Our target is the D-alanyl carrier protein from Bacillota: MKDKVLEIFIEVTGNDEIAEDFDLDLFEAGLLDSLAIIEVLIQIEEKLGIKLQPTDLEREDMSTVNKLAAFLETR

Our starting nanobody, numbered sequentially rather than by an antibody scheme, is: QVQLQESGGGLVQAGGSLRLSCKASGITLSDYDVTWYRQAPGKERELVALIYTTGGTETVDSVKGRFTISRDNVQNTVYLEMNNLKPEDTAVYYCNALRLETLKEYWGQGTQVTVSS

Predicted complex (target, then binder):
């Protein structure tokens, strides 16, 4: 799960430094804006078959590779 | 109660122009990133344009140079100016407000745009 989430975040943000710290807060780093969130949710459905809307998550659930991976594993 | 109300749709000839409005009540739209989406019959909903709370904008390549998104915070309204319209622009257009700090999201009911050849 973590490797898929990492791939999605790198593809959407264009930032591969995310691979160096799976606890990097991507909102605080300025890497997740509204467009990026929309693209991440699209990629989750395409790659993982899990359909999500922003209201299905809290901001913290998307904030790091580790947290989003943990959220998706409960699905 | 929060409401987003789209207006300004209609029937227009190819090459024509329309301005869509998304007027909000129950929220202060300047706190929200606002996105226009469209959905043509038998197709998935697609992003068309986005305006950030900071005033920055994004538009998809298929409408770049033809569509312009703007906001009027005094009127609590976001606009989509559509110029040089093409039959492939025919769709129901929806506005969406998303607050990045909370991931709260609101949708309008949509307004039909029909571009005839």
């Amino acid at each position: 799960m973590k490797d898929k989430v990492l791939e999605i975040f790198i593809e959407v943000t264009g930032n591969d430094e995310i691979a160096e710290d799976f606890d990097l807060d991507l909102f605080e780093a300025g890497l997740l804006d509204s467009l990026a969130i929309i693209e991440v949710l699209i990629q989750i459905e395409e790659k993982l078959g899990i359909k999500l809307q922003p209201t299905d998550l809290e901001r913290e659930d998307m904030s790091t590779v580790n947290k989003l991976a943990a959220f998706l594993e409960t699905r | 109660q929060v409401q987003l109300q789209e207006s300004g749709g209609g029937l227009v000839q190819a090459g024509g122009s329309l301005r869509l409005s998304c007027k909000a009540s129950g929220i202060t739209l300047s706190d929200y990133d606002v996105t226009w989406y469209r959905q043509a019959p038998g197709k998935e909903r697609e992003l068309v344009a986005l305006i950030y709370t900071t005033g920055g904008t994004e538009t998809v390549d298929s409408v770049k140079g033809r569509f312009t998104i703007s906001r009027d915070n005094v009127q609590n309204t976001v606009y989509l100016e559509m110029n040089n319209l093409k039959p492939e622009d025919t769709a129901v257009y929806y506005c969406n407000a998303l607050r990045l700090e909370t991931l709260k999201e609101y949708w309008g009911q949509g307004t039909q745009v029909t571009v005839s050849s």

Every structure and binding outcome here is a model's prediction, not a measurement.

## Design 1: T35Y, Y52H, E105Q

We begin with three mutations. Binder T35 grazes target I38, binder Y52 hydrogen-bonds to target D33, and binder E105 rests against target P54. Together, T35Y, Y52H and E105Q are expected to weaken binding sharply. The model cannot place this variant reliably, and we cannot single out a culprit. The starting sequence remains our incumbent, the design to beat.

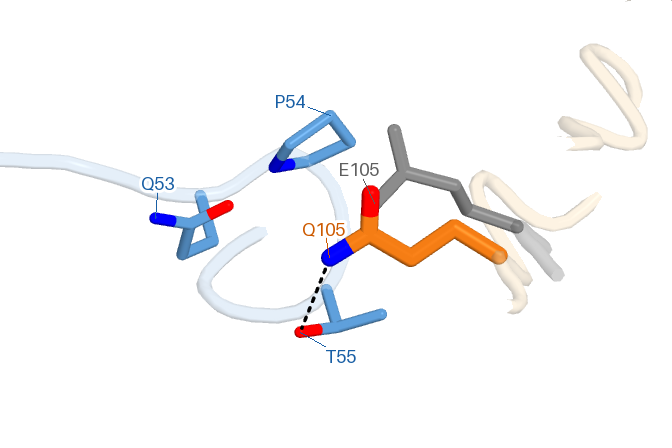
E105Q near target Q53, P54 and T55, with the old side chain gray, the new one orange and the target's residues blue. Here and below, any dashes link polar atoms that lie close in one sampled model; the text follows the consensus of the predictions, so the two can differ.

## Design 2: T35V

Now take that CDR1 threonine at the edge of target I38, and swap its hydroxyl for a methyl. After T35V, the binder is predicted to bind tighter. Valine still only brushes I38, while binder E105 picks up target T55. A nonpolar group may simply be a better neighbor for isoleucine. We carry T35V forward.

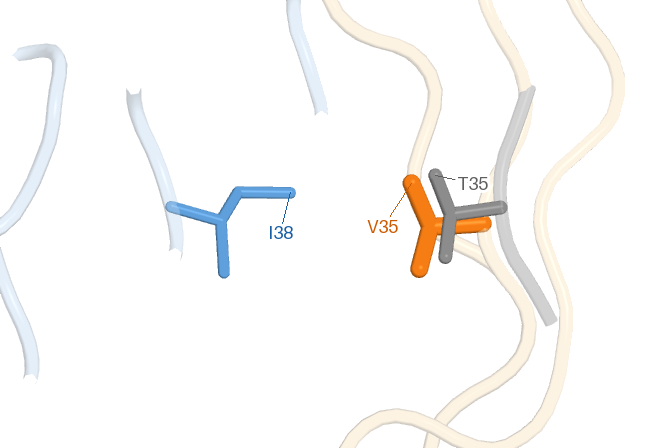
T35V beside target I38.

## Design 3: D33N

Binder D33, also in CDR1, sits against target S34 and hydrogen-bonds to it. In the D33N mutant, predicted binding is greatly diminished, and no dependable pose emerges. Asparagine is almost the same size, so I infer that the charged carboxylate matters, perhaps as the stronger acceptor for the serine's hydrogen bond. We keep aspartate.

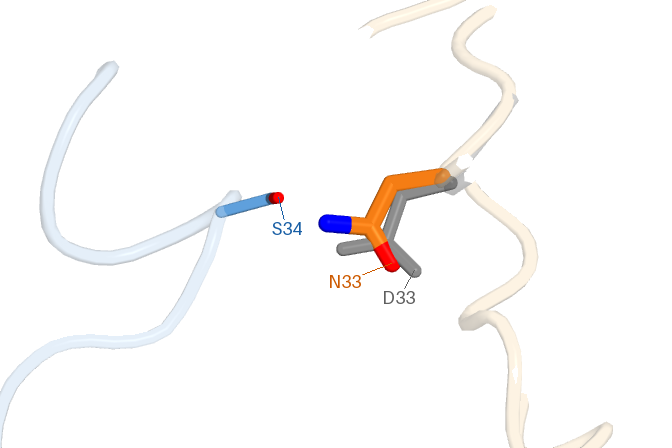
D33N laid onto the incumbent's pose, next to target S34.

## Design 4: Y52F, L98M, L100I

Binder Y52 hydrogen-bonds to target D33. In CDR3, L98 touches target S34 and P54, while L100 touches target F27, D33 and I37 and bonds through its backbone to target R59. For Y52F, L98M and L100I together, the predicted verdict is detrimental. The packing partners survive, but both hydrogen bonds go. Phenylalanine lacks the hydroxyl, and isoleucine's branching may disturb the loop, though we cannot apportion blame. The incumbent stands.

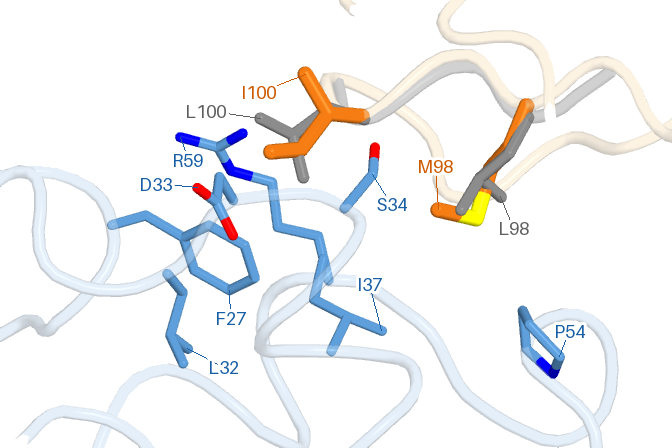
L100I and L98M among target F27, L32, D33, S34, I37, P54 and R59.

## Design 5: E105M

Binder E105 lies against P54 and T55, in a target loop. Per the model, binding after E105M moves steeply downward from the incumbent. There is no trustworthy pose to inspect. Perhaps, with its present neighbors, a nonpolar side chain finds too little cover here. The incumbent is unchanged.

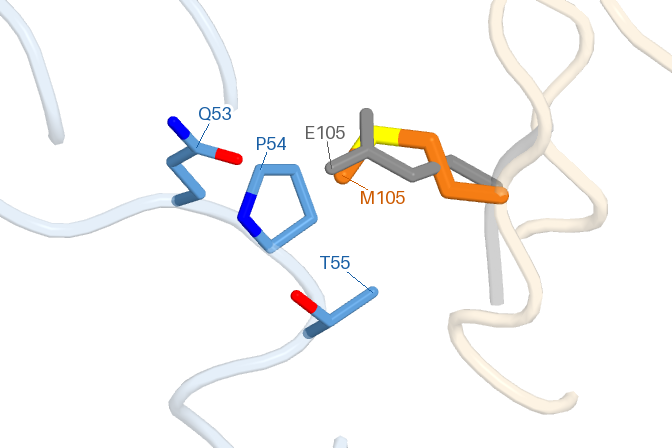
E105M laid onto the incumbent's pose, with target Q53, P54 and T55.

## Design 6: L103V

Binder L103 reaches across target P54, L57, E58, R59 and M62. For L103V, the model expects binding to fall a long way, and it settles on no clear arrangement. Valine is shorter and branches closer to the backbone, so it may fail to span that patch from the current orientation. We set this design aside.

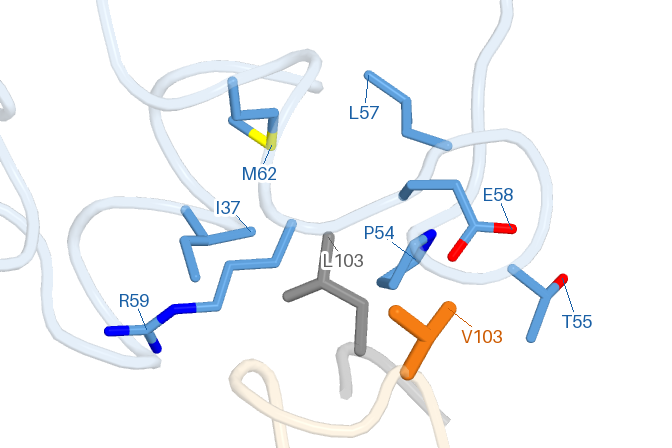
L103V laid onto the incumbent's pose, amid target I37, P54, T55, L57, E58, R59 and M62.

## Design 7: D33F

Back to binder D33 and its hydrogen bond with target S34. D33F is expected to weaken binding severely, and the binder's placement becomes uncertain. A phenyl ring cannot stand in for that bond. Since the much gentler asparagine fails too, loss of the carboxylate is a likelier explanation than bulk alone. Aspartate stays.

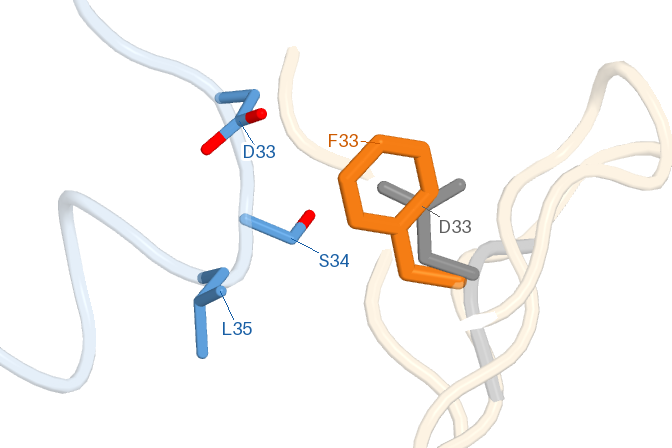
D33F laid onto the incumbent's pose, facing target D33, S34 and L35.

## Design 8: L50V, L103V, E105M

Binder L50, in CDR2, contacts target S34 and L35. Binder L103 covers the target patch around R59, and binder E105 meets target P54 and T55. After L50V, L103V and E105M, the binder is predicted to bind tighter, and all three enter the incumbent.

Notice that two of these fare very badly alone. Here the nanobody repositions. Its V103 settles against target F27, I37, E58, R59 and M62, and its M105 moves onto helical target residues I38 and L41. Binder V35 now presses against target L35 and I38, and binder Y37 also reaches I38. In exchange, binder V50 has no consistent partner, binder Y52 leaves target D33, and binder L47 leaves target I38. My reading is that the new orientation gives valine and methionine a hydrophobic surface they fit, but the credit belongs to the combination.

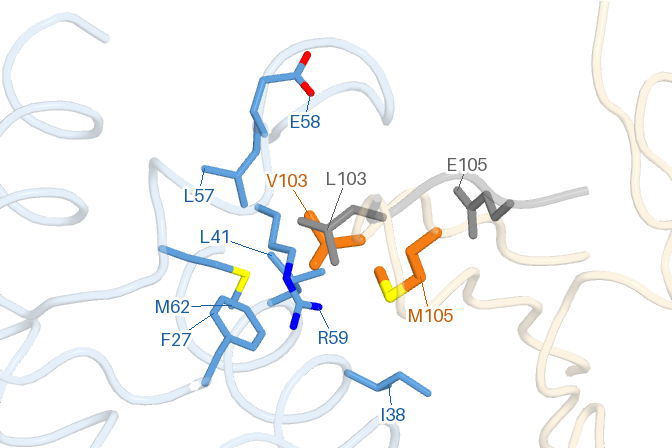
L103V and E105M with target F27, I38, L41, L57, E58, R59 and M62.

## Design 9: N96D

Binder N96, at the base of CDR3, leans on target I38. In the N96D mutant, modelled binding is drastically diminished, with no convincing complex. The likely cost is burying a negative charge beside a hydrocarbon side chain. We retain asparagine.

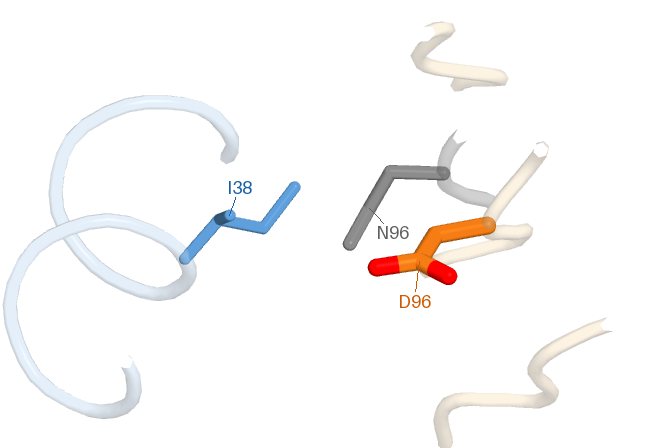
N96D next to target I38.

## Design 10: N96L

What about leucine in place of that same asparagine against target I38? For N96L, the predicted verdict is strongly detrimental. Leucine keeps the I38 contact, and binder R45 gains a salt bridge to target E45. But binder V35 loses target L35, binder Y37 loses target I38, and binder K104 loses its salt bridge to target E58. The bulkier residue may nudge the interface out of register. Taken with aspartate, this suggests a need for something compact and neutral, and N96 remains.

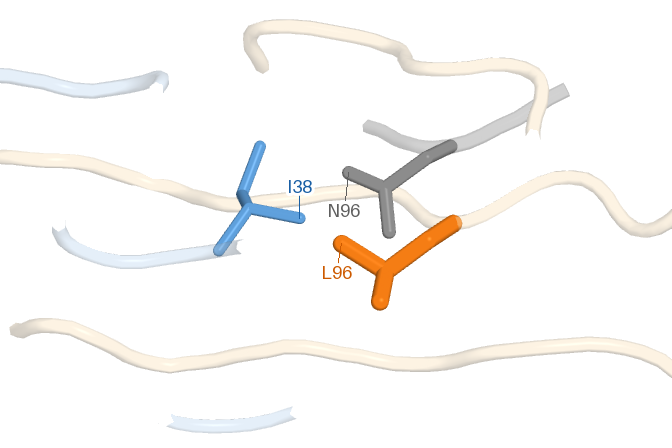
N96L next to target I38.

## Design 11: K104Y

That brings us to binder K104, whose positive charge pairs with target E58. Per the model, binding after K104Y moves upward relative to the incumbent. Tyrosine lies against target T55 and E58 and hydrogen-bonds to E58. Nearby, binder T102 gains a backbone-to-backbone hydrogen bond with target R59. The ring plausibly adds packing surface while its hydroxyl still serves the glutamate, more than repaying the lost salt bridge. K104Y joins the incumbent.

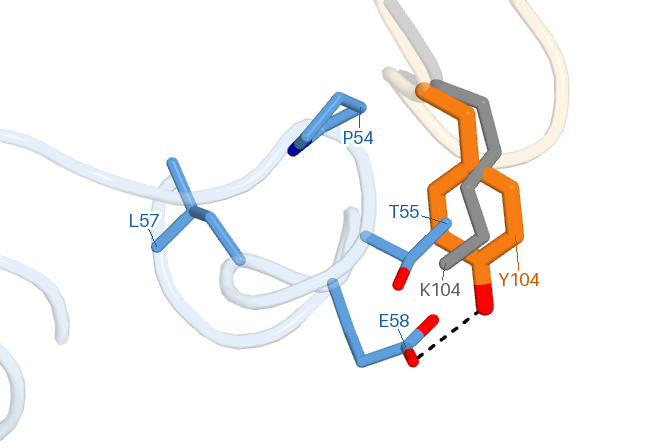
K104Y alongside target P54, T55, L57 and E58.

## Design 12: L98S

Binder L98 nestles among S34, I37 and I38 on the target helix. For L98S, the model expects binding to fall heavily, and it offers no reliable geometry. Small, polar serine would probably leave a gap over the two isoleucines. We keep leucine.

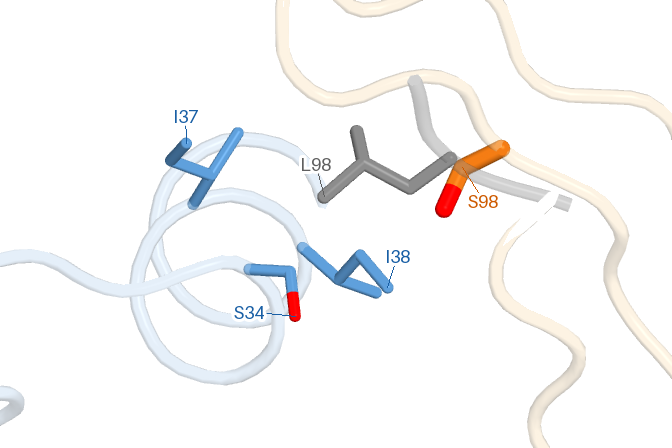
L98S facing target S34, I37 and I38.

## Design 13: V35T, Y104K, M105Q

Binder V35 contacts target L35 and I38, binder Y104 engages target T55 and E58, and binder M105 covers target I38 and L41. The combination V35T, Y104K and M105Q is expected to weaken binding.

Threonine only skims valine's partners, lysine just brushes target P54 and T55, and glutamine keeps L41 but not I38. Binder T102 also loses its bond to target R59. New contacts from binder V50 to target L35 and binder W107 to target I38 do not compensate. These more polar side chains probably pack less well, though their effects cannot be separated. None is kept.

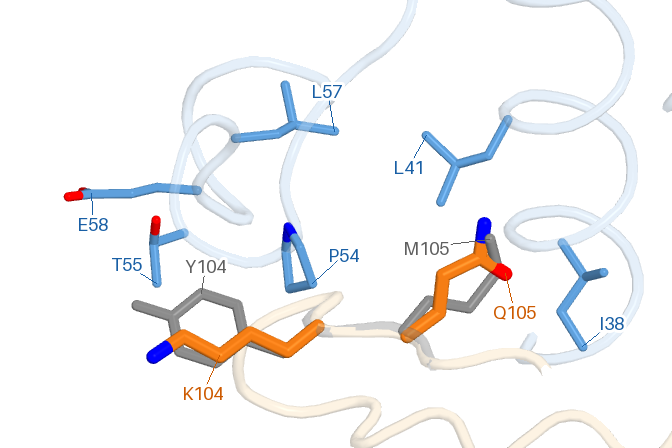
M105Q and Y104K with target I38, L41, P54, T55, L57 and E58.

## Design 14: V50L

Binder V50 makes no lasting contact with the target, and this mutation restores the original leucine. After V50L, the binder is predicted to bind about as before. Leucine reaches target L35 without evident benefit, perhaps because binder V35 and L47 already cover it. So valine here seems dispensable in this background, although the incumbent retains it.

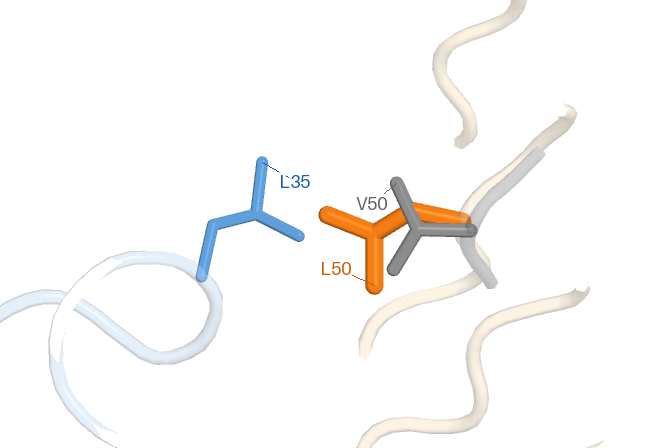
V50L beside target L35.

## Design 15: Y104D

Binder Y104 rests on target T55 and E58, hydrogen-bonding to the latter. In the Y104D mutant, predicted binding is greatly diminished, and the model cannot dock it with any certainty. Lysine and tyrosine can each partner a glutamate; aspartate would presumably repel it while also giving up the ring's surface. Tyrosine stays.

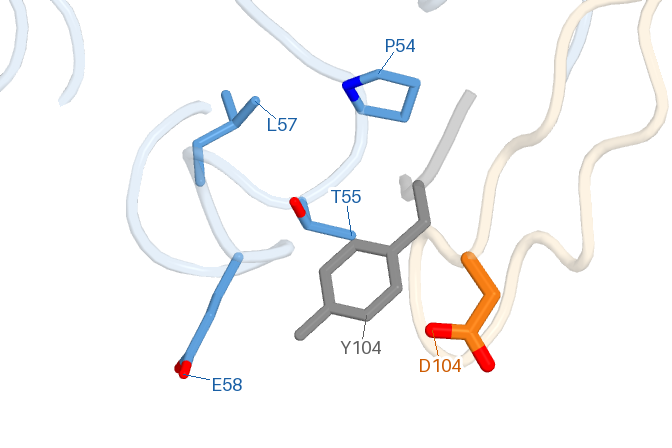
Y104D near target P54, T55, L57 and E58.

## Design 16: L100Y

Binder L100 now holds target R59 through a backbone hydrogen bond. For L100Y, the predicted verdict is roughly neutral. Tyrosine preserves that bond, adds hydrogen bonds to R59 and the backbone of target L32, and lies against target D33, I37 and R59. Binder Y37 also gains target I42, and binder V50 gains target L35. These richer contacts do not explain the flat outcome, and the incumbent stands.

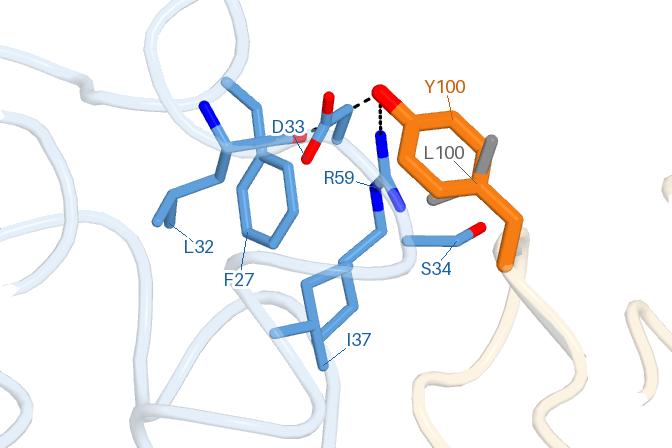
L100Y among target F27, L32, D33, S34, I37 and R59.

## What this target asks of a binder

The best overall is design 11, carrying T35V, L50V, L103V, K104Y and E105M. It is predicted to bind far better than the start, with a confidently modelled interface.

Its sequence is: QVQLQESGGGLVQAGGSLRLSCKASGITLSDYDVVWYRQAPGKERELVAVIYTTGGTETVDSVKGRFTISRDNVQNTVYLEMNNLKPEDTAVYYCNALRLETVYMYWGQGTQVTVSS

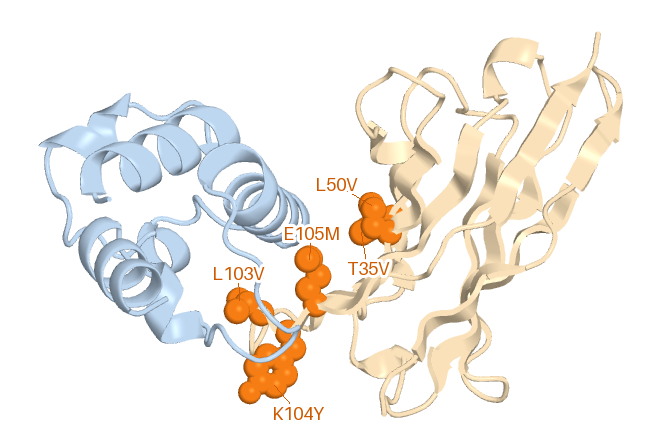
The final complex, with the target pale blue, the binder pale orange and side chains that differ from the start as orange spheres.

The predictions favor nonpolar cover for the target's helical L35, I37, I38 and L41. Binder V35, L98 and M105 supply it, with framework Y37 and L47 alongside and W107 on target I42. Binder V103 fills the patch by target F27 and M62, but V103 and M105 are favored only in combination, in the shifted pose.

Around that core, the predictions favor specific polar partners: an aspartate at binder position 33 for target S34, a tyrosine at 104 for target T55 and E58, and backbone hydrogen bonds from 100 and 102 to target R59. Binder position 96 does best with compact, neutral asparagine, while 50 accepts valine or leucine and 100 accepts leucine or tyrosine.

They disfavor removing the binder's carboxylate at 33, placing an acid at 96 or 104, putting leucine at 96, and shrinking L98 to serine. And extra contacts alone do not guarantee better predicted binding.